# Reading a nanobody interface on serine hydroxymethyltransferase

The surface this nanobody covers on Paenibacillus serine hydroxymethyltransferase is built from helices and loops. A helical stretch presents two glutamines and a tyrosine, while a neighbouring loop carries a histidine, a proline and a tryptophan, followed by two glutamates.

Target sequence: MIVREQPEGFVLIRQHDHAKLSGQIAEHLLPEWMPTGSDREAAVLAITQHDRGWRYLDENPLWDSASSSPFSFINYPLKPKLSSYRAGLDEAEEMDPYAGLLCSKHYASFQQIRYAEEPEAARFYKEELLRQERIQSQLSGLDASRVERHFNLLKLCDSLSLYVCLNEPGVSEDEEHPWYREGIETEIAGLKHLQARWVDEGCVAVSLPLFRSEFTGSITLKRVSRQAIEEKGLGAAYDMAPEITQDVIFRNK

Starting nanobody: EVQLLESGGGEVQPGGSLRLSCAASGFTISFSNLSWYRQAPGKQREWVSTILFDGVKLYAESVKGRFTISRDNAKNTLYLQMSSLRAEDTAVYYCAKSRGFSMYAGLDESNYNYWGQGTLVTVKP

Computed backbone of the complex, before any changes:
Amino acid sequence: MIVREQPEGFVLIRQHDHAKLSGQIAEHLLPEWMPTGSDREAAVLAITQHDRGWRYLDENPLWDSASSSPFSFINYPLKPKLSSYRAGLDEAEEMDPYAGLLCSKHYASFQQIRYAEEPEAARFYKEELLRQERIQSQLSGLDASRVERHFNLLKLCDSLSLYVCLNEPGVSEDEEHPWYREGIETEIAGLKHLQARWVDEGCVAVSLPLFRSEFTGSITLKRVSRQAIEEKGLGAAYDMAPEITQDVIFRNK
Amino acid sequence: EVQLLESGGGEVQPGGSLRLSCAASGFTISFSNLSWYRQAPGKQREWVSTILFDGVKLYAESVKGRFTISRDNAKNTLYLQMSSLRAEDTAVYYCAKSRGFSMYAGLDESNYNYWGQGTLVTVKP
């Protein structure tokens, strides 16, 4: 769950809905960044599906008493999280082995996974390296530079979607989530120092020519009040809260 | 402006203890990966310890069980508690902040864009 705290409660965004927005972003990238080819649709699928393992966890959000908020994707308990990651990666691979490869590379790159000393996380990392090797051996003619490009585009689209999800629409530059204060981090050479800004409550502009054209992305969220959580608990308050669709226009400058 | 200021260095006997501090300003430490690095005279700078934005702590093999990284989010301060100090721990110690979106950053120096001035730790022979 992506959690944005407000004075009266929380904005809650399912990880899979954030991943769908990531996919919408990927669909509108210039060919200079997202090359054409037979693997493009599988790369967009990977970006769209990269958080599908969260579906079962976000269905039943958990309360974190230490922070007095719902658990977010950042601080969620490790064991259930790893189990859901494994299930989501199995599903992505079943949809498309190349998408499974990219999603596996994505989760294996998380600092908490890649450098884990905790035995279950360290085992997950090793298992995912083996998944990647198996898929690479099954798929003939993989170009390592294209795989690396698609992997870095998954990270970029994930980061841009999280920029939308972690900030209030129309947030001022000074009030942005601390992760984005220095812009969007990417290994893609022509996109270093990429900035994203809410130019108004309905529009996000990027500082470099990233998109083919202006487009509208959408994301589903819920608003859950502190009062509703106190009266009926987080689970019931979340279930009863209406779904809200937020539209966001993305543009180059 | 991001600034990091190390303190708490000094001379110590072998087996002794020191606590290093890194006062941070211009950013919120709870959203960043923070590391300690050290550089002995004539040697390359080496990684010592990292605390990730989610609180996960990592240590170089040479310091495991002897050093403890921690942070105080209210004081915006990073710490390194050093114990069982050895002559080979003699170095200038630096704190460093990772680049913005820290979830994917690796441990190598190229992932760190802000550095303190360092504090000298000397373990006497």

Numbering runs sequentially along each chain and follows no antibody scheme. Every structure and every effect on binding is a computed prediction, not a measurement. Each step mutates the baseline, the best design so far, and is compared with it. CDR1, CDR2 and CDR3 are the binder's three recognition loops.

## 1. F31K

Binder Phe31, in CDR1, rests against target His177 and Pro178, and its backbone hydrogen-bonds to Trp179. With lysine here, predicted binding is about the same, and the baseline stays.

Lys31 finds no lasting partner, and the nanobody shifts. Some contacts with target Gln111 and Gln112 go, while binder Trp47, Leu58 and Tyr59 make new ones that may compensate.

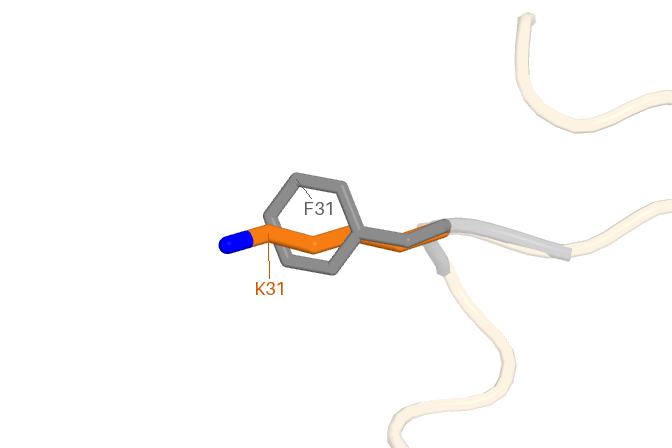
F31K, with the old binder laid onto the new pose, the old side chain gray and the new one orange; target residues, blue in close-ups, are too distant to appear. Here and below, any dashes link polar atoms that lie close in one sampled model; the text goes by what most predictions agree on, which may be fewer bonds.

## 2. F31L

Leucine replaces the same ring beside target His177 and Pro178. The mutation is expected to make little difference and is not kept.

Leu31 loses target His177 but retains Pro178 and the backbone bond to Trp179, so a smaller hydrophobic side chain seems adequate on this baseline.

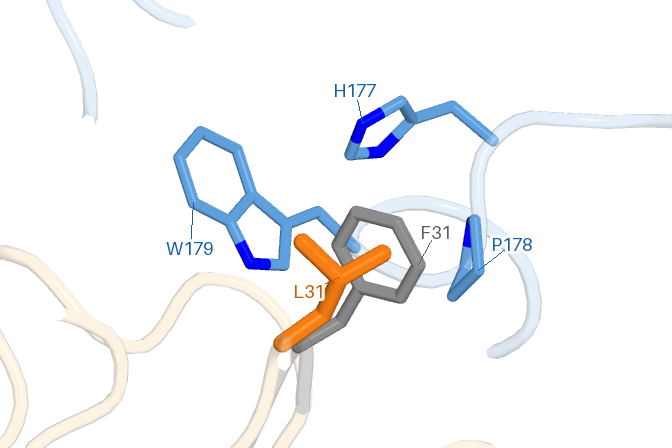
F31L beside target His177, Pro178 and Trp179.

## 3. F53W and Y59V

In CDR2, Phe53 lies against target Ile74 and Trp179, while binder Tyr59 only grazes target Glu117. The double mutant is expected to be a weaker binder and is dropped.

Trp53 keeps both partners, and Val59 has none. The binder gains a Ser102 contact with target Glu185, but its losses include Phe31's backbone bond and Lys64's salt bridge to target Glu117. The larger ring may unsettle the fit, or the tyrosine may have supported its neighbours; the two mutations cannot be separated.

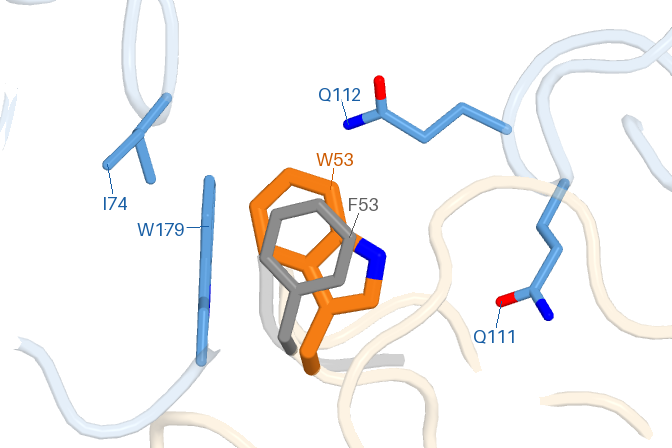
F53W with target Ile74, Gln111, Gln112 and Trp179.

## 4. L52Q

Leu52 of CDR2 sits against target Gln111 and Gln112. Predicted binding is essentially unchanged with glutamine, so leucine remains.

Gln52 touches target Gln111 and hydrogen-bonds to it, but gives up Gln112. A polar group must shed water to bond across an interface, which may help explain the even trade.

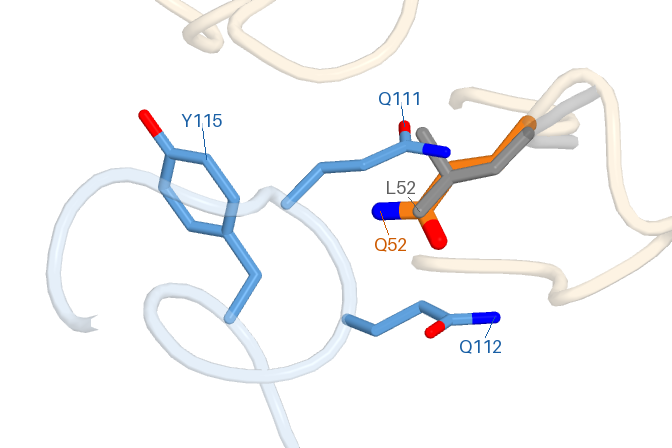
L52Q near target Gln111, Gln112 and Tyr115.

## 5. L58Q

Leu58, also in CDR2, leans on target Tyr115. Glutamine is expected neither to help nor to hurt, and the baseline holds.

Gln58 leaves the tyrosine and hydrogen-bonds to the backbone and side chain of target Gln111. Polar bonding appears to replace hydrophobic packing of similar worth.

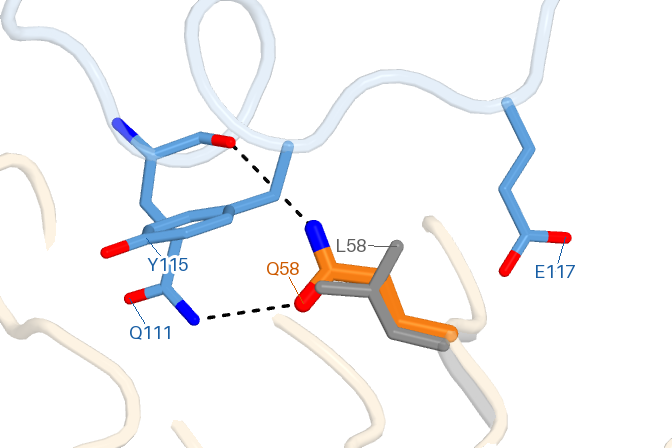
L58Q with target Gln111, Tyr115 and Glu117.

## 6. S102T

Ser102, in CDR3, hydrogen-bonds through its backbone to target Gln111. Threonine leaves predicted binding about where it was and is not adopted.

Thr102 makes the same bond. Because that bond uses the main chain, the extra methyl group probably matters little.

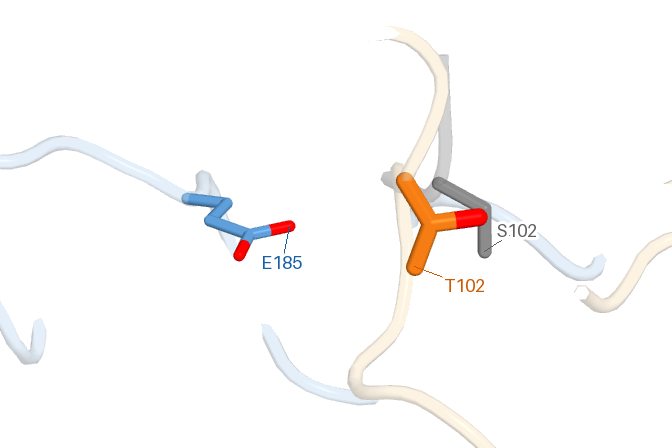
S102T next to target Glu185.

## 7. R99E

Arg99 of CDR3 lies against target Glu185, and this mutation reverses its charge. Predicted binding is stronger, and R99E enters the baseline.

Glu99 now touches target His193. Binder Ser102 gains a hydrogen bond to target Glu185, and binder Leu58 and Tyr59 engage target Glu117, although binder Asn113 loses its bond to target Glu182. Charge alone would favor arginine near these glutamates, but Arg99 had no salt bridge to lose. The benefit may come from the way the surrounding contacts settle.

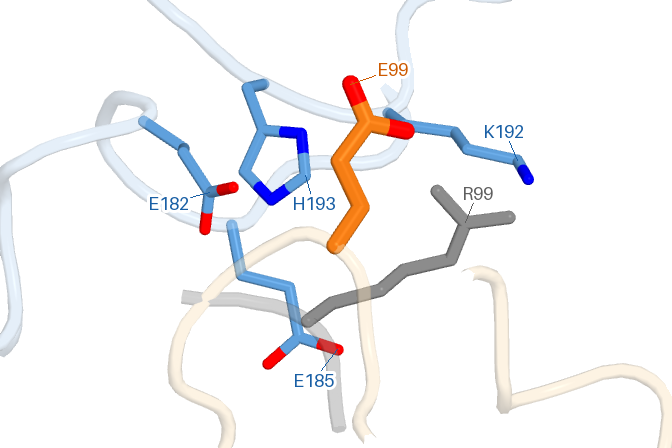
R99E among target Glu182, Glu185, Lys192 and His193.

## 8. Y114D

Tyr114, at the end of CDR3, hydrogen-bonds to target Glu182. Aspartate is expected to hurt badly, so tyrosine stays.

Asp114 puts a negative charge close to that glutamate, and binder Ser102 loses its bond to target Glu185. Exchanging a hydrogen bond for repulsion between carboxylates is the likely cause.

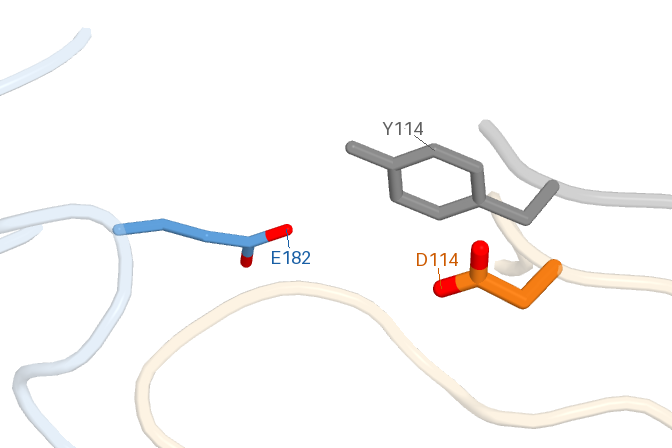
Y114D opposite target Glu182.

## 9. F31K

On the baseline carrying R99E, lysine replaces a Phe31 that touches target His177, Pro178 and Trp179 and bonds to the last through its backbone. Predicted binding is much weaker, and the mutation is discarded.

The variant cannot be placed reliably on the target, so there are no contacts to interpret. The contrast with step 1 suggests that tolerance for a mutation depends on the rest of the sequence.

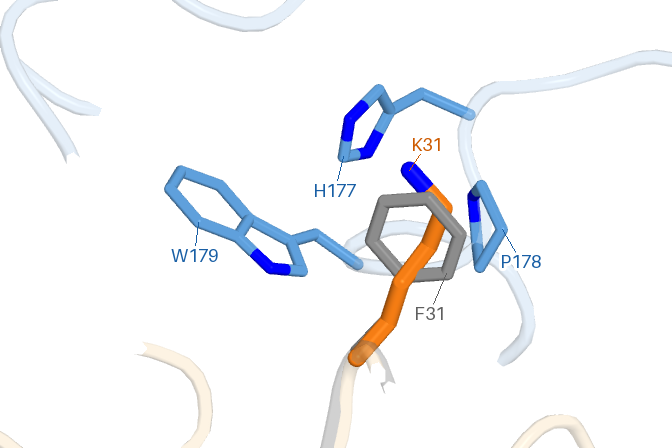
F31K laid onto the earlier design's pose, with target His177, Pro178 and Trp179.

## 10. F53V and S102H

Binder Phe53 contacts target Ile74, Gln112 and Trp179, while binder Ser102 hydrogen-bonds to target Glu185. This variant is expected to be a far weaker binder and is set aside.

Its position on the target is uncertain. Valine may be too small to fill the ring's space, or histidine too bulky for the serine's, but neither mutation is tested alone.

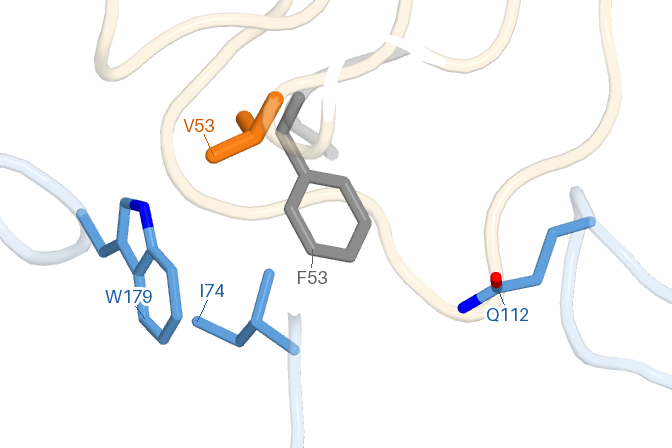
F53V with target Ile74, Gln112 and Trp179.

## 11. G100V

Gly100, in CDR3, only brushes target Glu182 and His193. Valine is expected to help, and it joins R99E in the baseline.

Val100 nestles against target Ile184, Glu185 and His193. It probably fills space that glycine left empty, and it may also stiffen the loop. The gain comes despite the loss of binder Lys97's salt bridge to target Glu182 and of the CDR2 contacts with target Glu117.

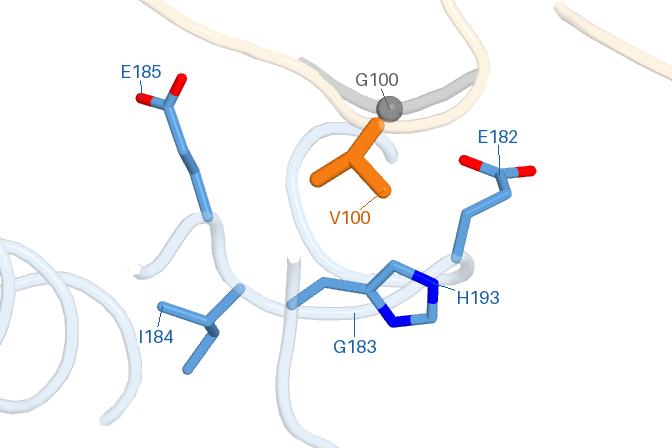
G100V among target Glu182, Gly183, Ile184, Glu185 and His193.

## 12. S98R

Ser98 of CDR3 has no persistent contact with the target. With arginine, predicted binding is much the same, and the baseline is unchanged.

Arg98 forms a salt bridge with target Glu185, while hydrogen bonds around target Gln111 rearrange and binder Leu107 loses its backbone bond to target Tyr115. These gains and losses may cancel.

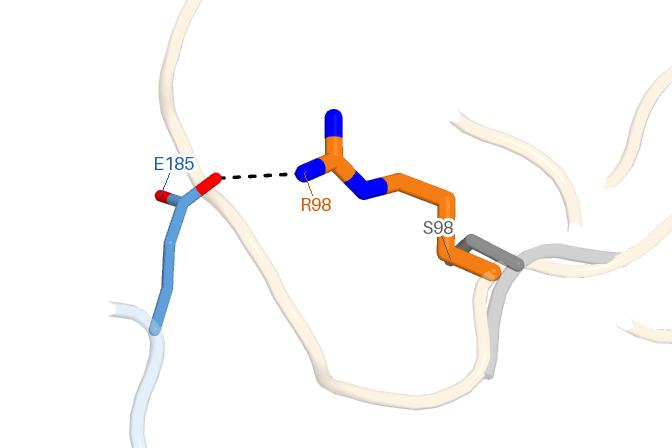
S98R facing target Glu185.

## 13. F31K

The baseline now holds R99E and G100V, and its Phe31 still lies along target His177, Pro178 and Trp179. Lysine is expected to hurt greatly and is not kept.

Lys31 makes no stable contact, and binder Tyr104 parts from target Ser109. Unlike in step 1, nothing is gained elsewhere, which may be why losing the ring costs so much.

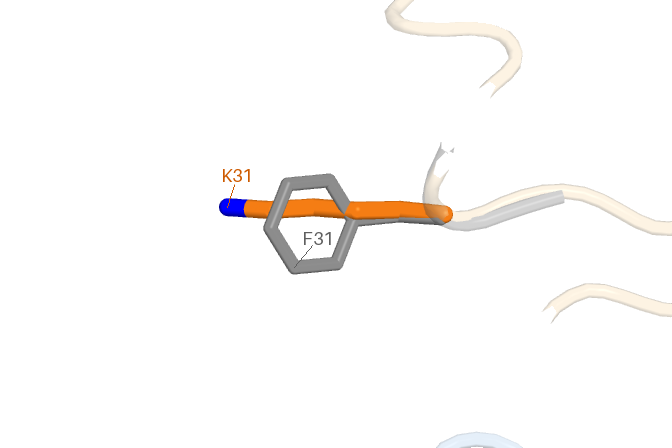
F31K, with the old binder laid onto the new pose and no target residue near enough to draw.

## 14. S98R and N113D

Neither Ser98 nor Asn113, both in CDR3, holds a steady contact with the target in this baseline. The double mutant is expected to be a stronger binder, and both mutations are carried forward.

Arg98 again pairs with target Glu185, while Asp113 has no target partner. Binder Met103 gains contact with target Phe110 and binder Tyr59 bonds to target Glu117, though some packing on target Gln112 is lost. Since S98R alone made no clear difference, N113D appears to matter, by itself or together with the arginine. It might shape CDR3 or balance the added charge, but direct contacts do not explain its effect.

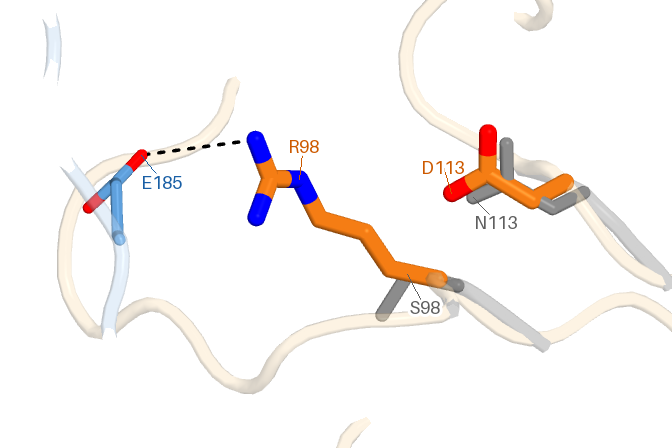
S98R and N113D with target Glu185.

## 15. F31D

Aspartate takes the place of Phe31, which touches target His177 and Pro178 and bonds through its backbone to Trp179. Predicted binding is weaker, so phenylalanine remains.

Asp31 retains only target Pro178, and several CDR3 contacts also disappear. A short, charged side chain is probably a poor match for this patch of rings.

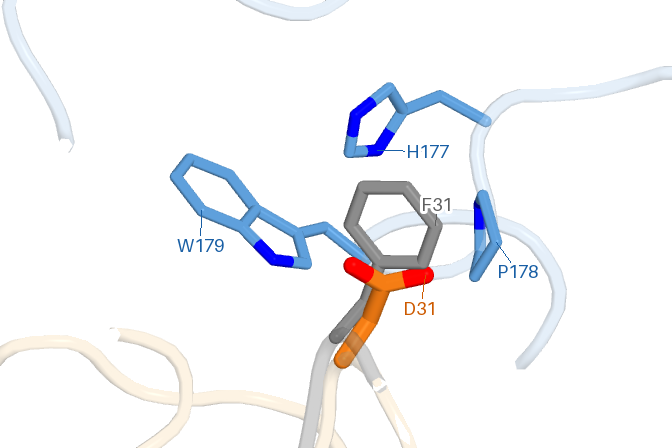
F31D beside target His177, Pro178 and Trp179.

## 16. D54S and V100I

Asp54 of CDR2 hydrogen-bonds to target Gln112, and binder Val100 sits against target Ile184, Glu185 and His193. Together the mutations are expected to have little effect, and neither is kept.

Ser54 only skims target Ile74 and Gln112. Binder Ile100 keeps target Glu185 and His193 but exchanges Ile184 for Glu182 and Gly183. Both mutations may be harmless, or one may offset the other.

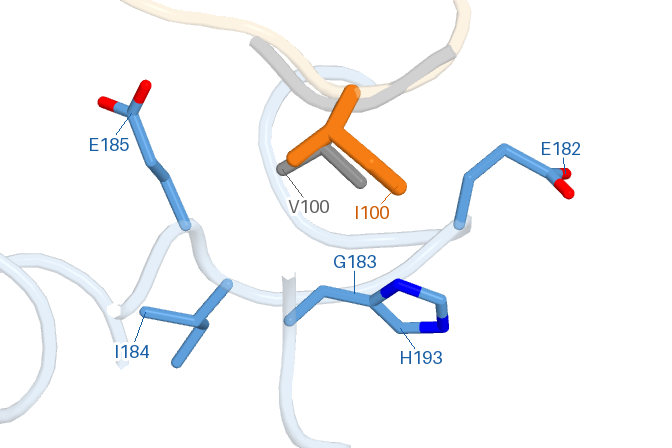
V100I among target Glu182, Gly183, Ile184, Glu185 and His193.

## The final design

The best design comes from step 14 and carries S98R, R99E, G100V and N113D, all in CDR3. Its predicted binding is far stronger than that of the starting nanobody, and its interface is modelled with confidence.

Final sequence: EVQLLESGGGEVQPGGSLRLSCAASGFTISFSNLSWYRQAPGKQREWVSTILFDGVKLYAESVKGRFTISRDNAKNTLYLQMSSLRAEDTAVYYCAKREVFSMYAGLDESNYDYWGQGTLVTVKP

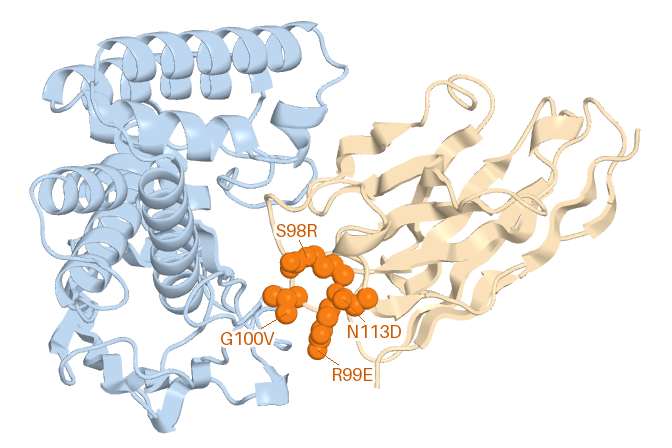
The final complex, with the target pale blue, the binder pale orange and the side chains that differ from the start as orange spheres.

## What this target wants from a binder

In the predictions, CDR3 carries much of the interface. Binder Phe101 and Met103 cover target Trp179, binder Tyr104 hydrogen-bonds to target His106 and Asp158, and the loop's backbone bonds to target Gln111. Binder Leu58 and Leu107 rest on target Tyr115, and framework Lys64 pairs with target Glu117. These roles are read mainly from the modelled structure.

Near target Ile184, Glu185 and His193, the predictions favor a branched hydrophobic side chain at binder position 100 and glutamate over arginine at 99. They favor arginine at 98 when aspartate at 113 accompanies it.

They also favor a hydrophobic residue at binder position 31, with phenylalanine the best supported, and keeping binder Phe53 against target Ile74 and Trp179, although position 53 was only changed in pairs. Glutamine at binder position 52 or 58, or threonine at 102, is tolerated on the starting design without predicted gain.

The predictions argue against lysine or aspartate at binder position 31 once CDR3 has changed, against aspartate at 114 beside target Glu182, and against the pairs F53W with Y59V and F53V with S102H.